How does an antibody grip a small protein whose surface mixes greasy side chains, acidic groups and exposed backbone? Covering the greasy parts can pay, but polar groups buried along the way need new partners. Here the target is a PqqD family protein from an Oscillospiraceae bacterium, and the binder is an antibody Fv.

Target: MKLKYEFTVREIMGEYALVPMGESALRLNGMIITNAVGALLCEKLREEAETDELVQAVLDEFEIDEETAKHDVGEFISYLRSAQLLTE

Starting antibody: VH: QVQLVQSGAEVRKPGASVTVSCKTSGYTFTDYFIVWVRQAPGQGLEWMGVILTRSGGTYFAQKFKGRVTLTRDTSTSTVFMELSSLRSDDTAIYYCARNSDSGVIRLLYGTLDFWGQGTLVTVSS VL: DIVMTQSPLSLPVTPGEAASISCRSSQSLVYTDGKNRLDWYLQKPGQSPQLLIYLASNRDTGVPHRFSGSGSGTEFTLKISRVEAEDVGVYYCMQRLSPPTFGQGTKVEIK

Predicted starting complex, target first:
């Protein structure tokens, strides 16, 4: 899976805004607010990646348990898929 | 039990400023955004703006940009709304409300699942 | 701004009768996820607003099943299958596709 459109990730004091660029700006009416995990996933999904690779990237970068990492990755991917922002 | 408790009624003269507080309890304060909505006497509801409680970031309806300031104190789980350069048509009940989104994805324009009791601000000469 | 128009603005009902409230938006409220960014709130006399319906058709926790929301795009309806005395108040639709805006409100009252 891979992001269908380009986003800029902007950090504001520990929160992250996914700012749509180009065609995605025409499709999104609201800014998406995420955390450091979501920002990492957005960067990884600029290229093709699978769910288990994304979970591992989160575990490698953050001191969180595997259950939390799987939940956060799953929530993020589920949202992007439902909003038609992923190329499968 | 989620609660949003607002400060008491205020009376001001035109040109002054007012601050309304909104103290939250029963949930993790920084997980949810706080929105401000007002209602002039006998009128409908008007969305004013939102504060991202973790970062302090703020976004406003165009009508209110430049006159409204939203701040928060994470140690007391409290949000503050300041409205400046008051006019008589700012007389209204001001509500704080919680944006229902939490977790890794939170939308700026969210559903308002819990509301404060409202604070009447009266602006009269 | 997206303009929200409600009808009727006043709706007197007899207890036990059905009620229907219409909400129209100046543009489609369908987001990129296929869901309509339209919520319904009830403001009972002397109270703050409370959430009833989110994303056009989903009841909030604890909302009685006599309340139902429907519609898509620019046309939305809130129905109360059997009005009870506790349902009196002003009903507002709110769009949240862009900076949120509310309809004018529909006052439901017992006649």
């Amino acid at each position: 899976m891979k992001l269908k459109y380009e986003f800029t990730v902007r950090e504001i004091m520990g929160e992250y805004a996914l700012v749509p660029m180009g065609e995605s700006a025409l499709r999104l009416n609201g800014m998406i607010i995420t955390n450091a995990v979501g920002a990492l996933l957005c960067e990884k999904l600029r290229e093709e990646a699978e769910t288990d690779e994304l979970v591992q990237a989160v575990l490698d970068e953050f001191e969180i348990d595997e259950e939390t990492a799987k939940h956060d990755v799953g929530e993020f991917i589920s949202y992007l898929r439902s909003a038609q922002l992923l190329t499968e | 039990q989620v609660q949003l408790v607002q400060s008491g009624a205020e009376v001001r003269k035109p040109g002054a400023s007012v601050t309304v507080s909104c103290k939250t309890s029963g949930y993790t304060f920084t997980d949810y955004f706080i929105v401000w909505v007002r209602q002039a006497p006998g009128q409908g509801l008007e969305w004013m703006g939102v504060i991202l409680t973790r970062s302090g970031g703020t976004y406003f309806a165009q009508k209110f940009k430049g006159r409204v300031t939203l701040t928060r104190d994470t140690s007391t789980s409290t949000v503050f709304m300041e409205l400046s350069s008051l006019r008589s048509d700012d007389t209204a009940i001001y509500y704080c409300a919680r944006n229902s989104d939490s977790g890794v994805i939170r939308l700026l324009y969210g559903t308002l699942d819990f509301w404060g009791q409202g604070t009447l601000v009266t602006v009269s000469s | 701004d997206i303009v929200m128009t409600q009808s009727p603005l006043s709706l007197p009902v007899t207890p036990g009768e059905a009620a229907s409230i219409s909400c129209r938006s100046s543009q489609s409220l369908v987001y990129t996820d296929g869901k309509n960014r339209l919520d319904w709130y009830l403001q009972k006399p002397g109270q703050s607003p409370q959430l009833l319906i989110y994303l056009a058709s989903n009841r909030d926790t604890g909302v009685p099943h006599r309340f139902s929301g429907s519609g898509s795009g620019t046309e939305f309806t809130l129905k109360i299958s059997r009005v009870e005395a506790e349902d009196v108040g002003v009903y507002y639709c709110m769009q949240r596709l862009s900076p949120p805006t509310f309809g004018q409100g529909t006052k439901v009252e017992i006649k």

Every effect comes from comparing modelled interfaces, so structures and outcomes alike are computed, not measured. Numbering runs sequentially along each chain, not by an antibody scheme. Each mutant is compared with the reference, the best design so far.

## Arginine in CDR-H2

What does heavy-chain S55R do? Predicted binding is reduced. Ser55 rests against the target's Met13 and Glu15, hydrogen bonding to the latter through both backbone and side chain. The mutant has no reliable pose, which suggests that an opposite charge alone cannot replace that arrangement.

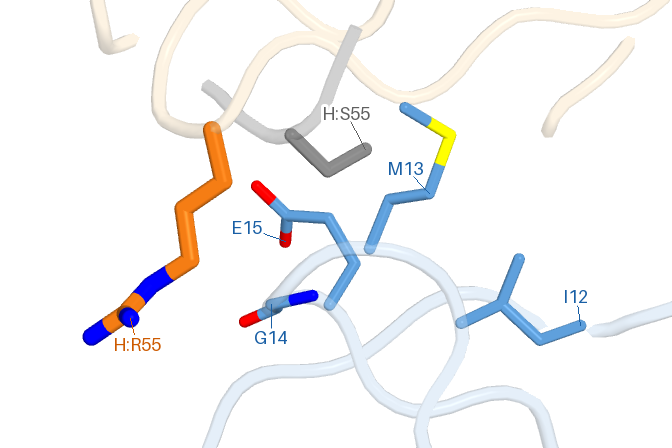
Heavy-chain S55R near target Met13, Gly14 and Glu15, with the old side chain gray, the new one orange and the target blue. In every panel, a dashed line is a polar contact in that particular model; the discussion ignores those that don't recur across predictions.

## Glutamine at 55

How about the neutral heavy-chain S55Q? It is expected to be a weaker binder, and the model cannot place it confidently. Glutamine can hydrogen bond, but may be too long to reproduce serine's bonds to target Glu15.

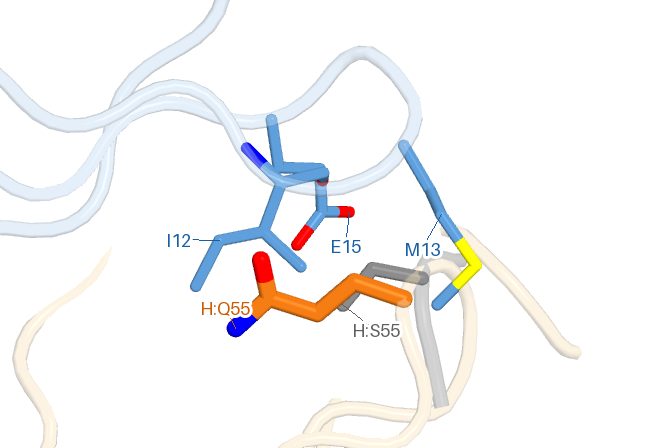
Heavy-chain S55Q near target Ile12, Met13 and Glu15.

## Two CDR-H2 neighbors

What comes of heavy-chain L52W/R54T? The pair is less likely to bind, by the model. Both original residues touch target Glu15, and Leu52 also meets Ile33. With no dependable pose, added bulk and lost positive charge are both plausible causes.

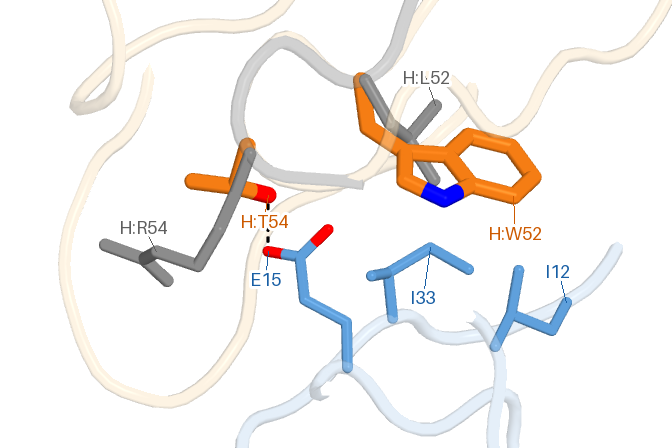
Heavy-chain L52W/R54T near target Ile12, Glu15 and Ile33.

## A ring in CDR-H3

What happens with heavy-chain V104F? It is predicted to stabilize the complex and becomes the reference. Valine contacts target Glu75 and Phe76; phenylalanine also reaches Asn35, Val37, Gly38 and Asp72. The backbone hydrogen bond to Thr34 survives while the one to Glu75 goes, and heavy-chain Leu108 now meets target Met31. The ring probably fills this space more completely.

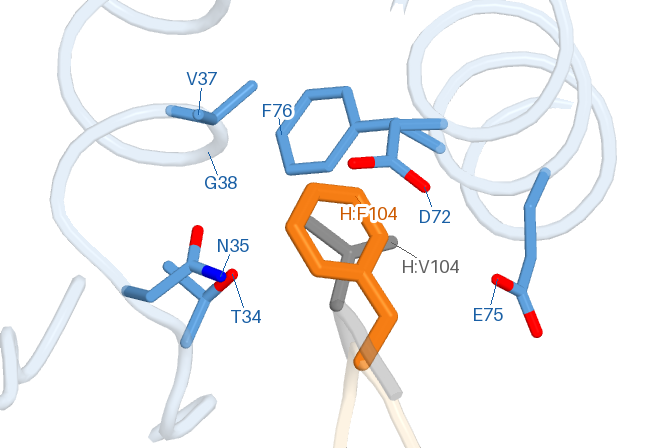
Heavy-chain V104F among target Thr34, Asn35, Asp72, Glu75 and Phe76.

## Valine with CDR-L1 changes

How does heavy-chain F104V fare with light-chain T32S/R37Q? Predicted binding is essentially unchanged, so the reference stays. Valine gives up target Asn35, Val37 and Gly38 but regains the Glu75 bond. Ser32 keeps threonine's hydrogen bond to the target's Ala83 backbone while losing Leu26 and Leu85, and position 37 has no steady contact either way. A new bond from light-chain Tyr31 to target Tyr79 may help offset the lost packing.

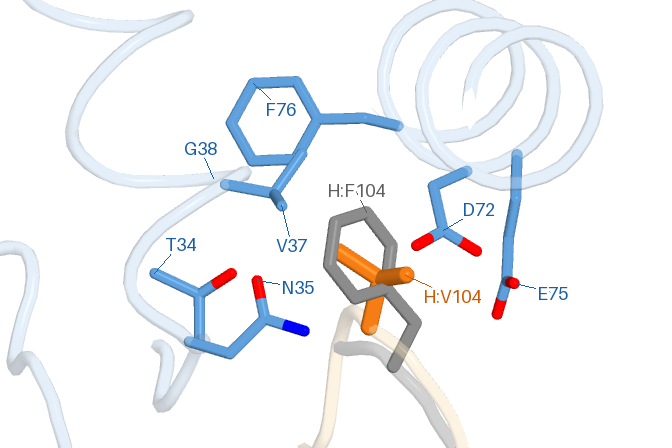
Heavy-chain F104V among target Thr34, Asn35, Glu75 and Phe76.

## Histidine and aspartate

What about heavy-chain R54H/F104D? This is a far poorer predicted binder, with no trustworthy pose. Arg54 only grazes target Glu15, whereas Phe104 is well surrounded. Aspartate would put negative charge near target Asp72 and Glu75, a likely but unisolated cause.

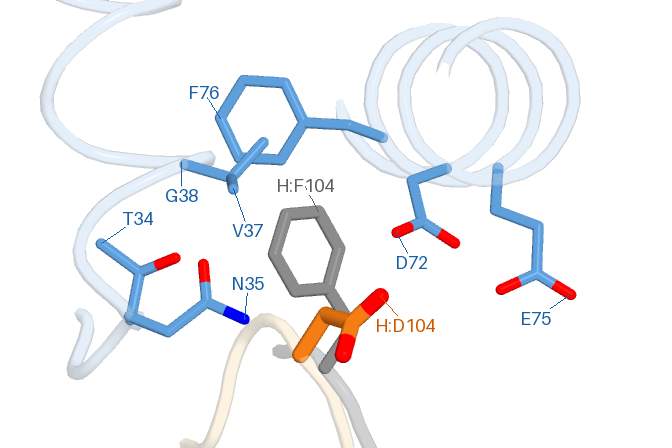
Heavy-chain F104D near target Asp72, Glu75 and Phe76.

## Positions 104, 106 and 32

What follows from heavy-chain F104Q/R106Y with light-chain T32V? Predicted binding falls sharply, and the pose is uncertain. The changes remove the ring against target Phe76, the charge behind Arg106's salt bridge to Glu15, and the hydroxyl near Ala83. Any of these could matter.

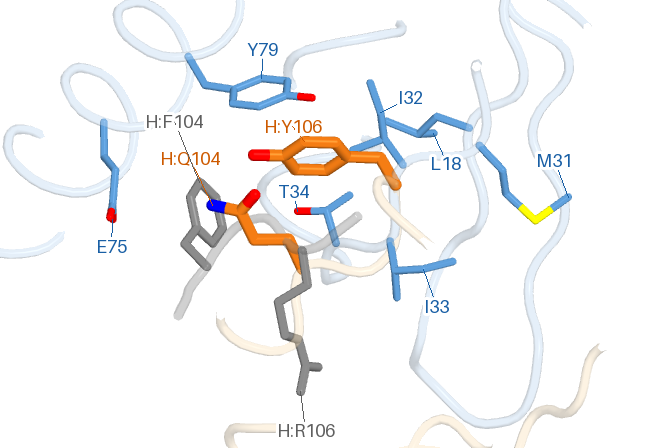
Heavy-chain F104Q/R106Y overlaid on the reference pose near target Ile33, Thr34 and Glu75.

## One carbon on, one hydroxyl off

Does heavy-chain D101E with light-chain Y31F make a difference? The mutant is more likely to bind, by the model, and both changes carry forward. Tyr31 only brushes target Leu26, Gly30 and Leu85, while Phe31 settles against Leu28, perhaps because a plain ring suits that greasy neighbor. CDR-H3 position 101 makes no lasting contact, but could still contribute.

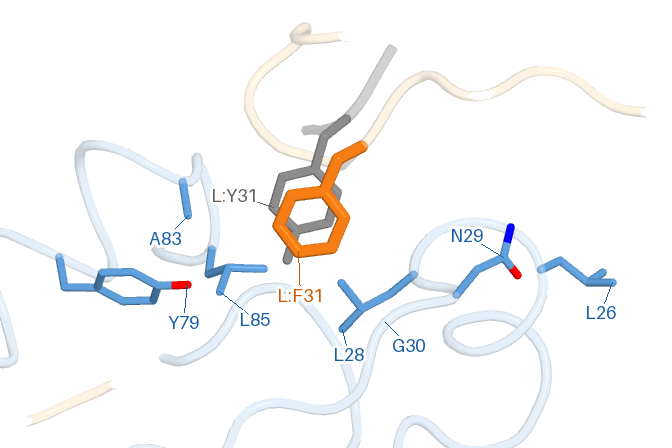
Light-chain Y31F near target Leu26, Leu28, Gly30 and Leu85.

## Prolines in two loops

What do heavy-chain I105A/R106P and light-chain F31P do? They are predicted to destabilize the complex severely, and no convincing pose emerges. Alanine shortens Ile105, which lies against target Phe76 and Tyr79, and Pro31 removes the ring beside Leu28. Arg106 pairs its backbone with target Ile33, which proline, lacking an amide hydrogen, would probably disturb.

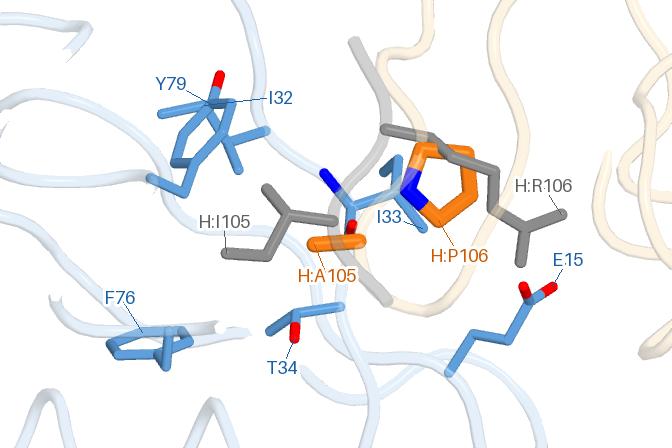
Heavy-chain I105A/R106P overlaid on the reference pose near target Ile33, Phe76 and Tyr79.

## Two light-chain tyrosines

How does light-chain D33Y/L97Y compare? It is expected to be a much weaker binder. Asp33 in CDR-L1 touches target Ala83, and Leu97 in CDR-L3 touches Asn29. The rings may crowd these spots, though the model offers no firm pose to check.

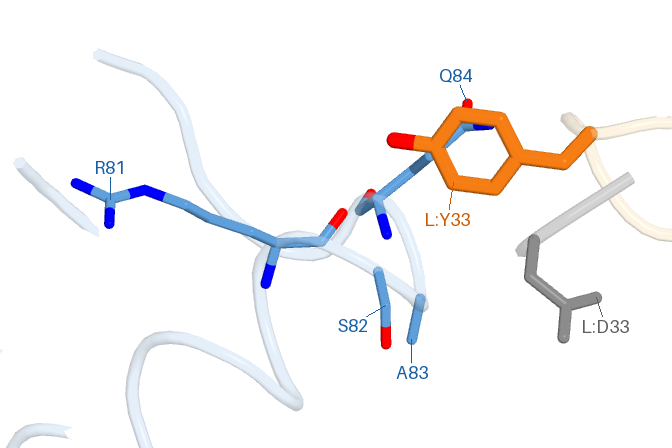
Light-chain D33Y overlaid on the reference pose near target Ser82, Ala83 and Gln84.

## Histidine in CDR-L3

What is the effect of light-chain R96H? Predicted binding improves, making this the reference. Neither residue holds a steady contact with the target, so the contacts do not explain the gain.

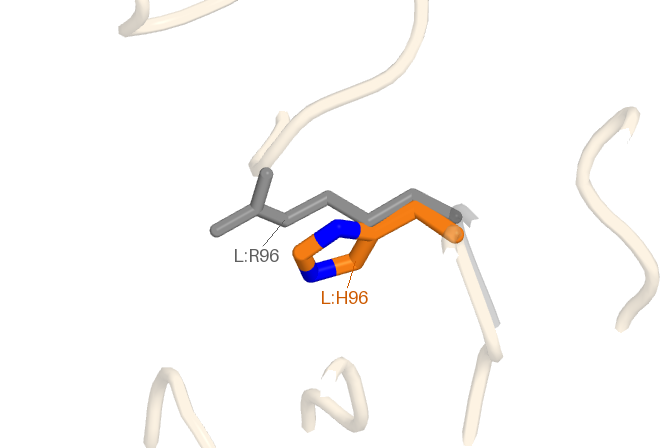
Light-chain R96H, with no target residue close enough to draw.

## Positions 55, 57 and 107

What about heavy-chain S55R/G57Y/L107Q? The trio is a much poorer predicted binder. Tyr57 covers target Ile12 and Met13, where glycine only skimmed Ile12, but heavy-chain Tyr59 loses Ile12. Arg55 touches Glu15 without serine's hydrogen bonds, and heavy-chain Arg106 loses its salt bridge. Gln107, like leucine, makes only glancing contact. The new packing apparently fails to repay the losses.

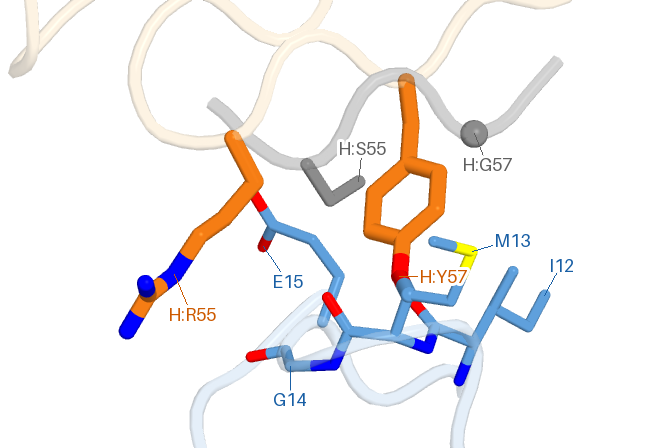
Heavy-chain S55R/G57Y near target Ile12, Met13 and Glu15.

## Trading polar and greasy

How do heavy-chain S55V/I105S and light-chain D33Q fare? By the model, they make binding far less likely. Val55 keeps serine's neighbors but drops the bonds to target Glu15. Ser105 bonds to Thr34 and keeps Tyr79 but leaves Phe76, while heavy-chain Phe104 loses its own Thr34 bond. Gln33 adds bonds to Ser82 and Gln84, seemingly too little compensation.

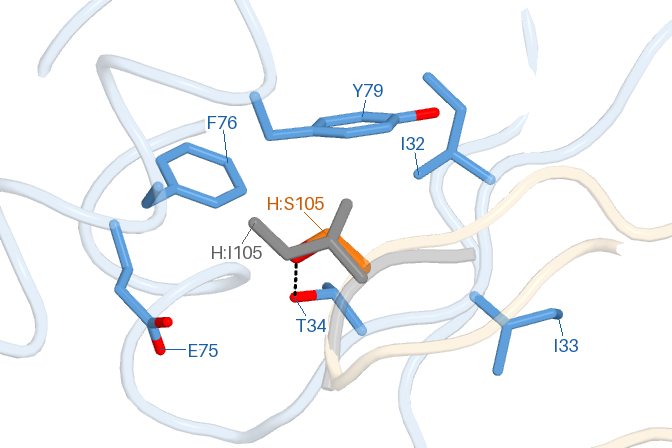
Heavy-chain I105S near target Thr34, Phe76 and Tyr79.

## Histidine and phenylalanine

What does heavy-chain R54H do alongside light-chain D33F? Predicted binding is greatly reduced, with no credible pose. The original residues have just a faint touch on target Glu15 and a contact with Ala83. A ring at 33 may be too bulky, but R54H also appeared in an earlier poor mutant, so the cause stays open.

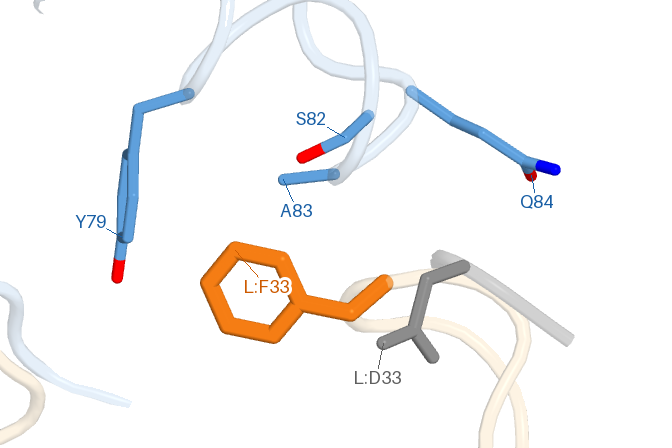
Light-chain D33F near target Ser82, Ala83 and Gln84.

## Small changes in CDR-H3

What comes of heavy-chain N99D/I105V? The pair is expected to be a stronger binder and becomes the reference. Val105 keeps target Phe76 and Tyr79 and adds Thr34; position 99 has no persistent contact. Heavy-chain Leu107 gains target Gly30 and light-chain Phe31 gains Ile32, while heavy-chain Phe33 and Leu52 leave Ile33 and Arg106's salt bridge disappears. The antibody seems to reseat, and either change could be responsible.

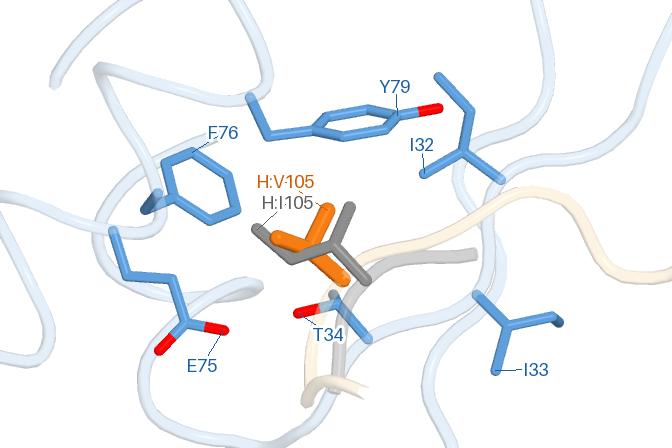
Heavy-chain I105V near target Thr34, Phe76 and Tyr79.

## Three changes in CDR-H2

What happens with heavy-chain L52H/S55R/Y59L? The mutant is a better predicted binder, and all three carry forward. Leu52 and Ser55 were by now only resting on target Glu15. His52 hydrogen bonds to it, and Arg55 bonds to the Gly14 backbone. Leu59 keeps tyrosine's Ile12 contact and joins heavy-chain Phe33, Val50 and His52 around target Met13. Arg55 may be acceptable here because histidine supplies Glu15's partner, though no change is isolated.

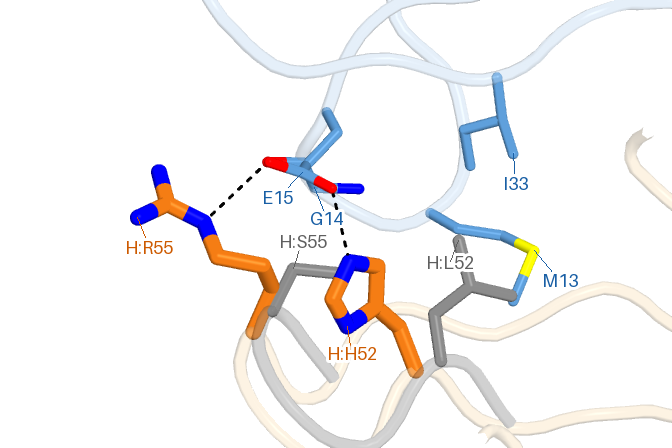
Heavy-chain L52H/S55R near target Met13, Gly14 and Glu15.

## Positions 59 and 97

How about heavy-chain L59M with light-chain L97H? They are predicted to destabilize the complex, so the reference stands. Met59 keeps leucine's contacts with target Ile12 and Met13. His97 keeps Asn29, but both it and heavy-chain Leu107 lose Gly30, a possible source of the decline.

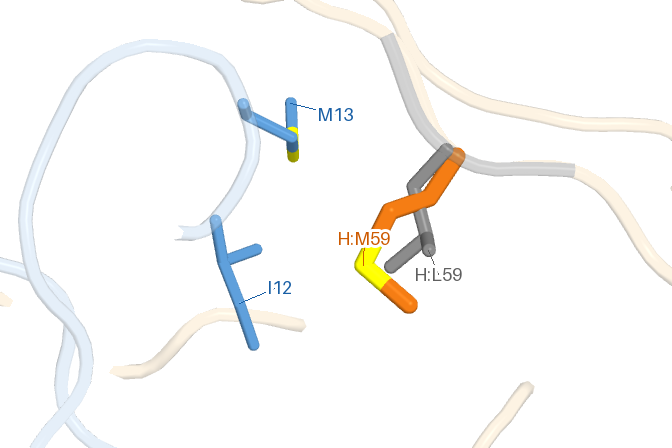
Heavy-chain L59M beside target Ile12 and Met13.

## What this target wants

The best design carries heavy-chain L52H/S55R/Y59L/N99D/D101E/V104F/I105V and light-chain Y31F/R96H. It has a confidently modelled interface and is a far better predicted binder than the start.

Final antibody: VH: QVQLVQSGAEVRKPGASVTVSCKTSGYTFTDYFIVWVRQAPGQGLEWMGVIHTRRGGTLFAQKFKGRVTLTRDTSTSTVFMELSSLRSDDTAIYYCARDSESGFVRLLYGTLDFWGQGTLVTVSS VL: DIVMTQSPLSLPVTPGEAASISCRSSQSLVFTDGKNRLDWYLQKPGQSPQLLIYLASNRDTGVPHRFSGSGSGTEFTLKISRVEAEDVGVYYCMQHLSPPTFGQGTKVEIK

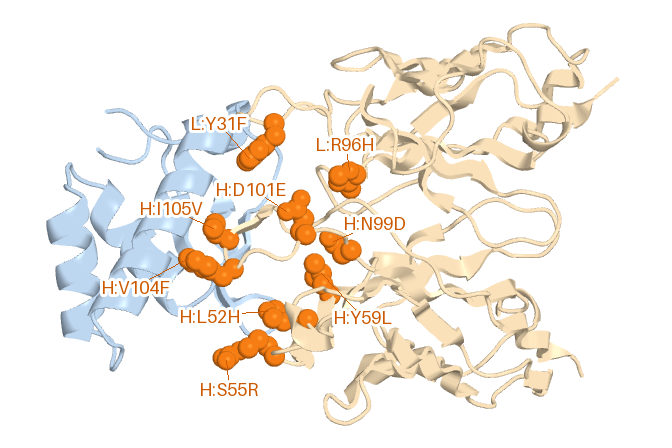
The final complex, target pale blue and antibody pale orange, with changed side chains as orange spheres.

The predictions favor a CDR-H3 that pairs its backbone with target Met31, Ile33 and Thr34 while covering Phe76 and Tyr79. That calls for hydrophobic side chains at heavy-chain 104, preferably phenylalanine, and at 105, valine or isoleucine. Arg106 seems worth keeping, although its salt bridge is absent from the best model.

In CDR-H2, they favor nonpolar packing around target Ile12 and Met13, as from Leu59, and a hydrogen bond partner for Glu15: Ser55, or His52 accompanied by Arg55. On the light chain, Phe31 and Leu97 suit the target's loop around Gly30, with a small hydroxyl residue at 32 for the Ala83 backbone.

The models discourage polar replacements at heavy-chain 104 and 105, proline in the contact loops, and rings at light-chain 33 or 97, though each was tested only alongside other changes.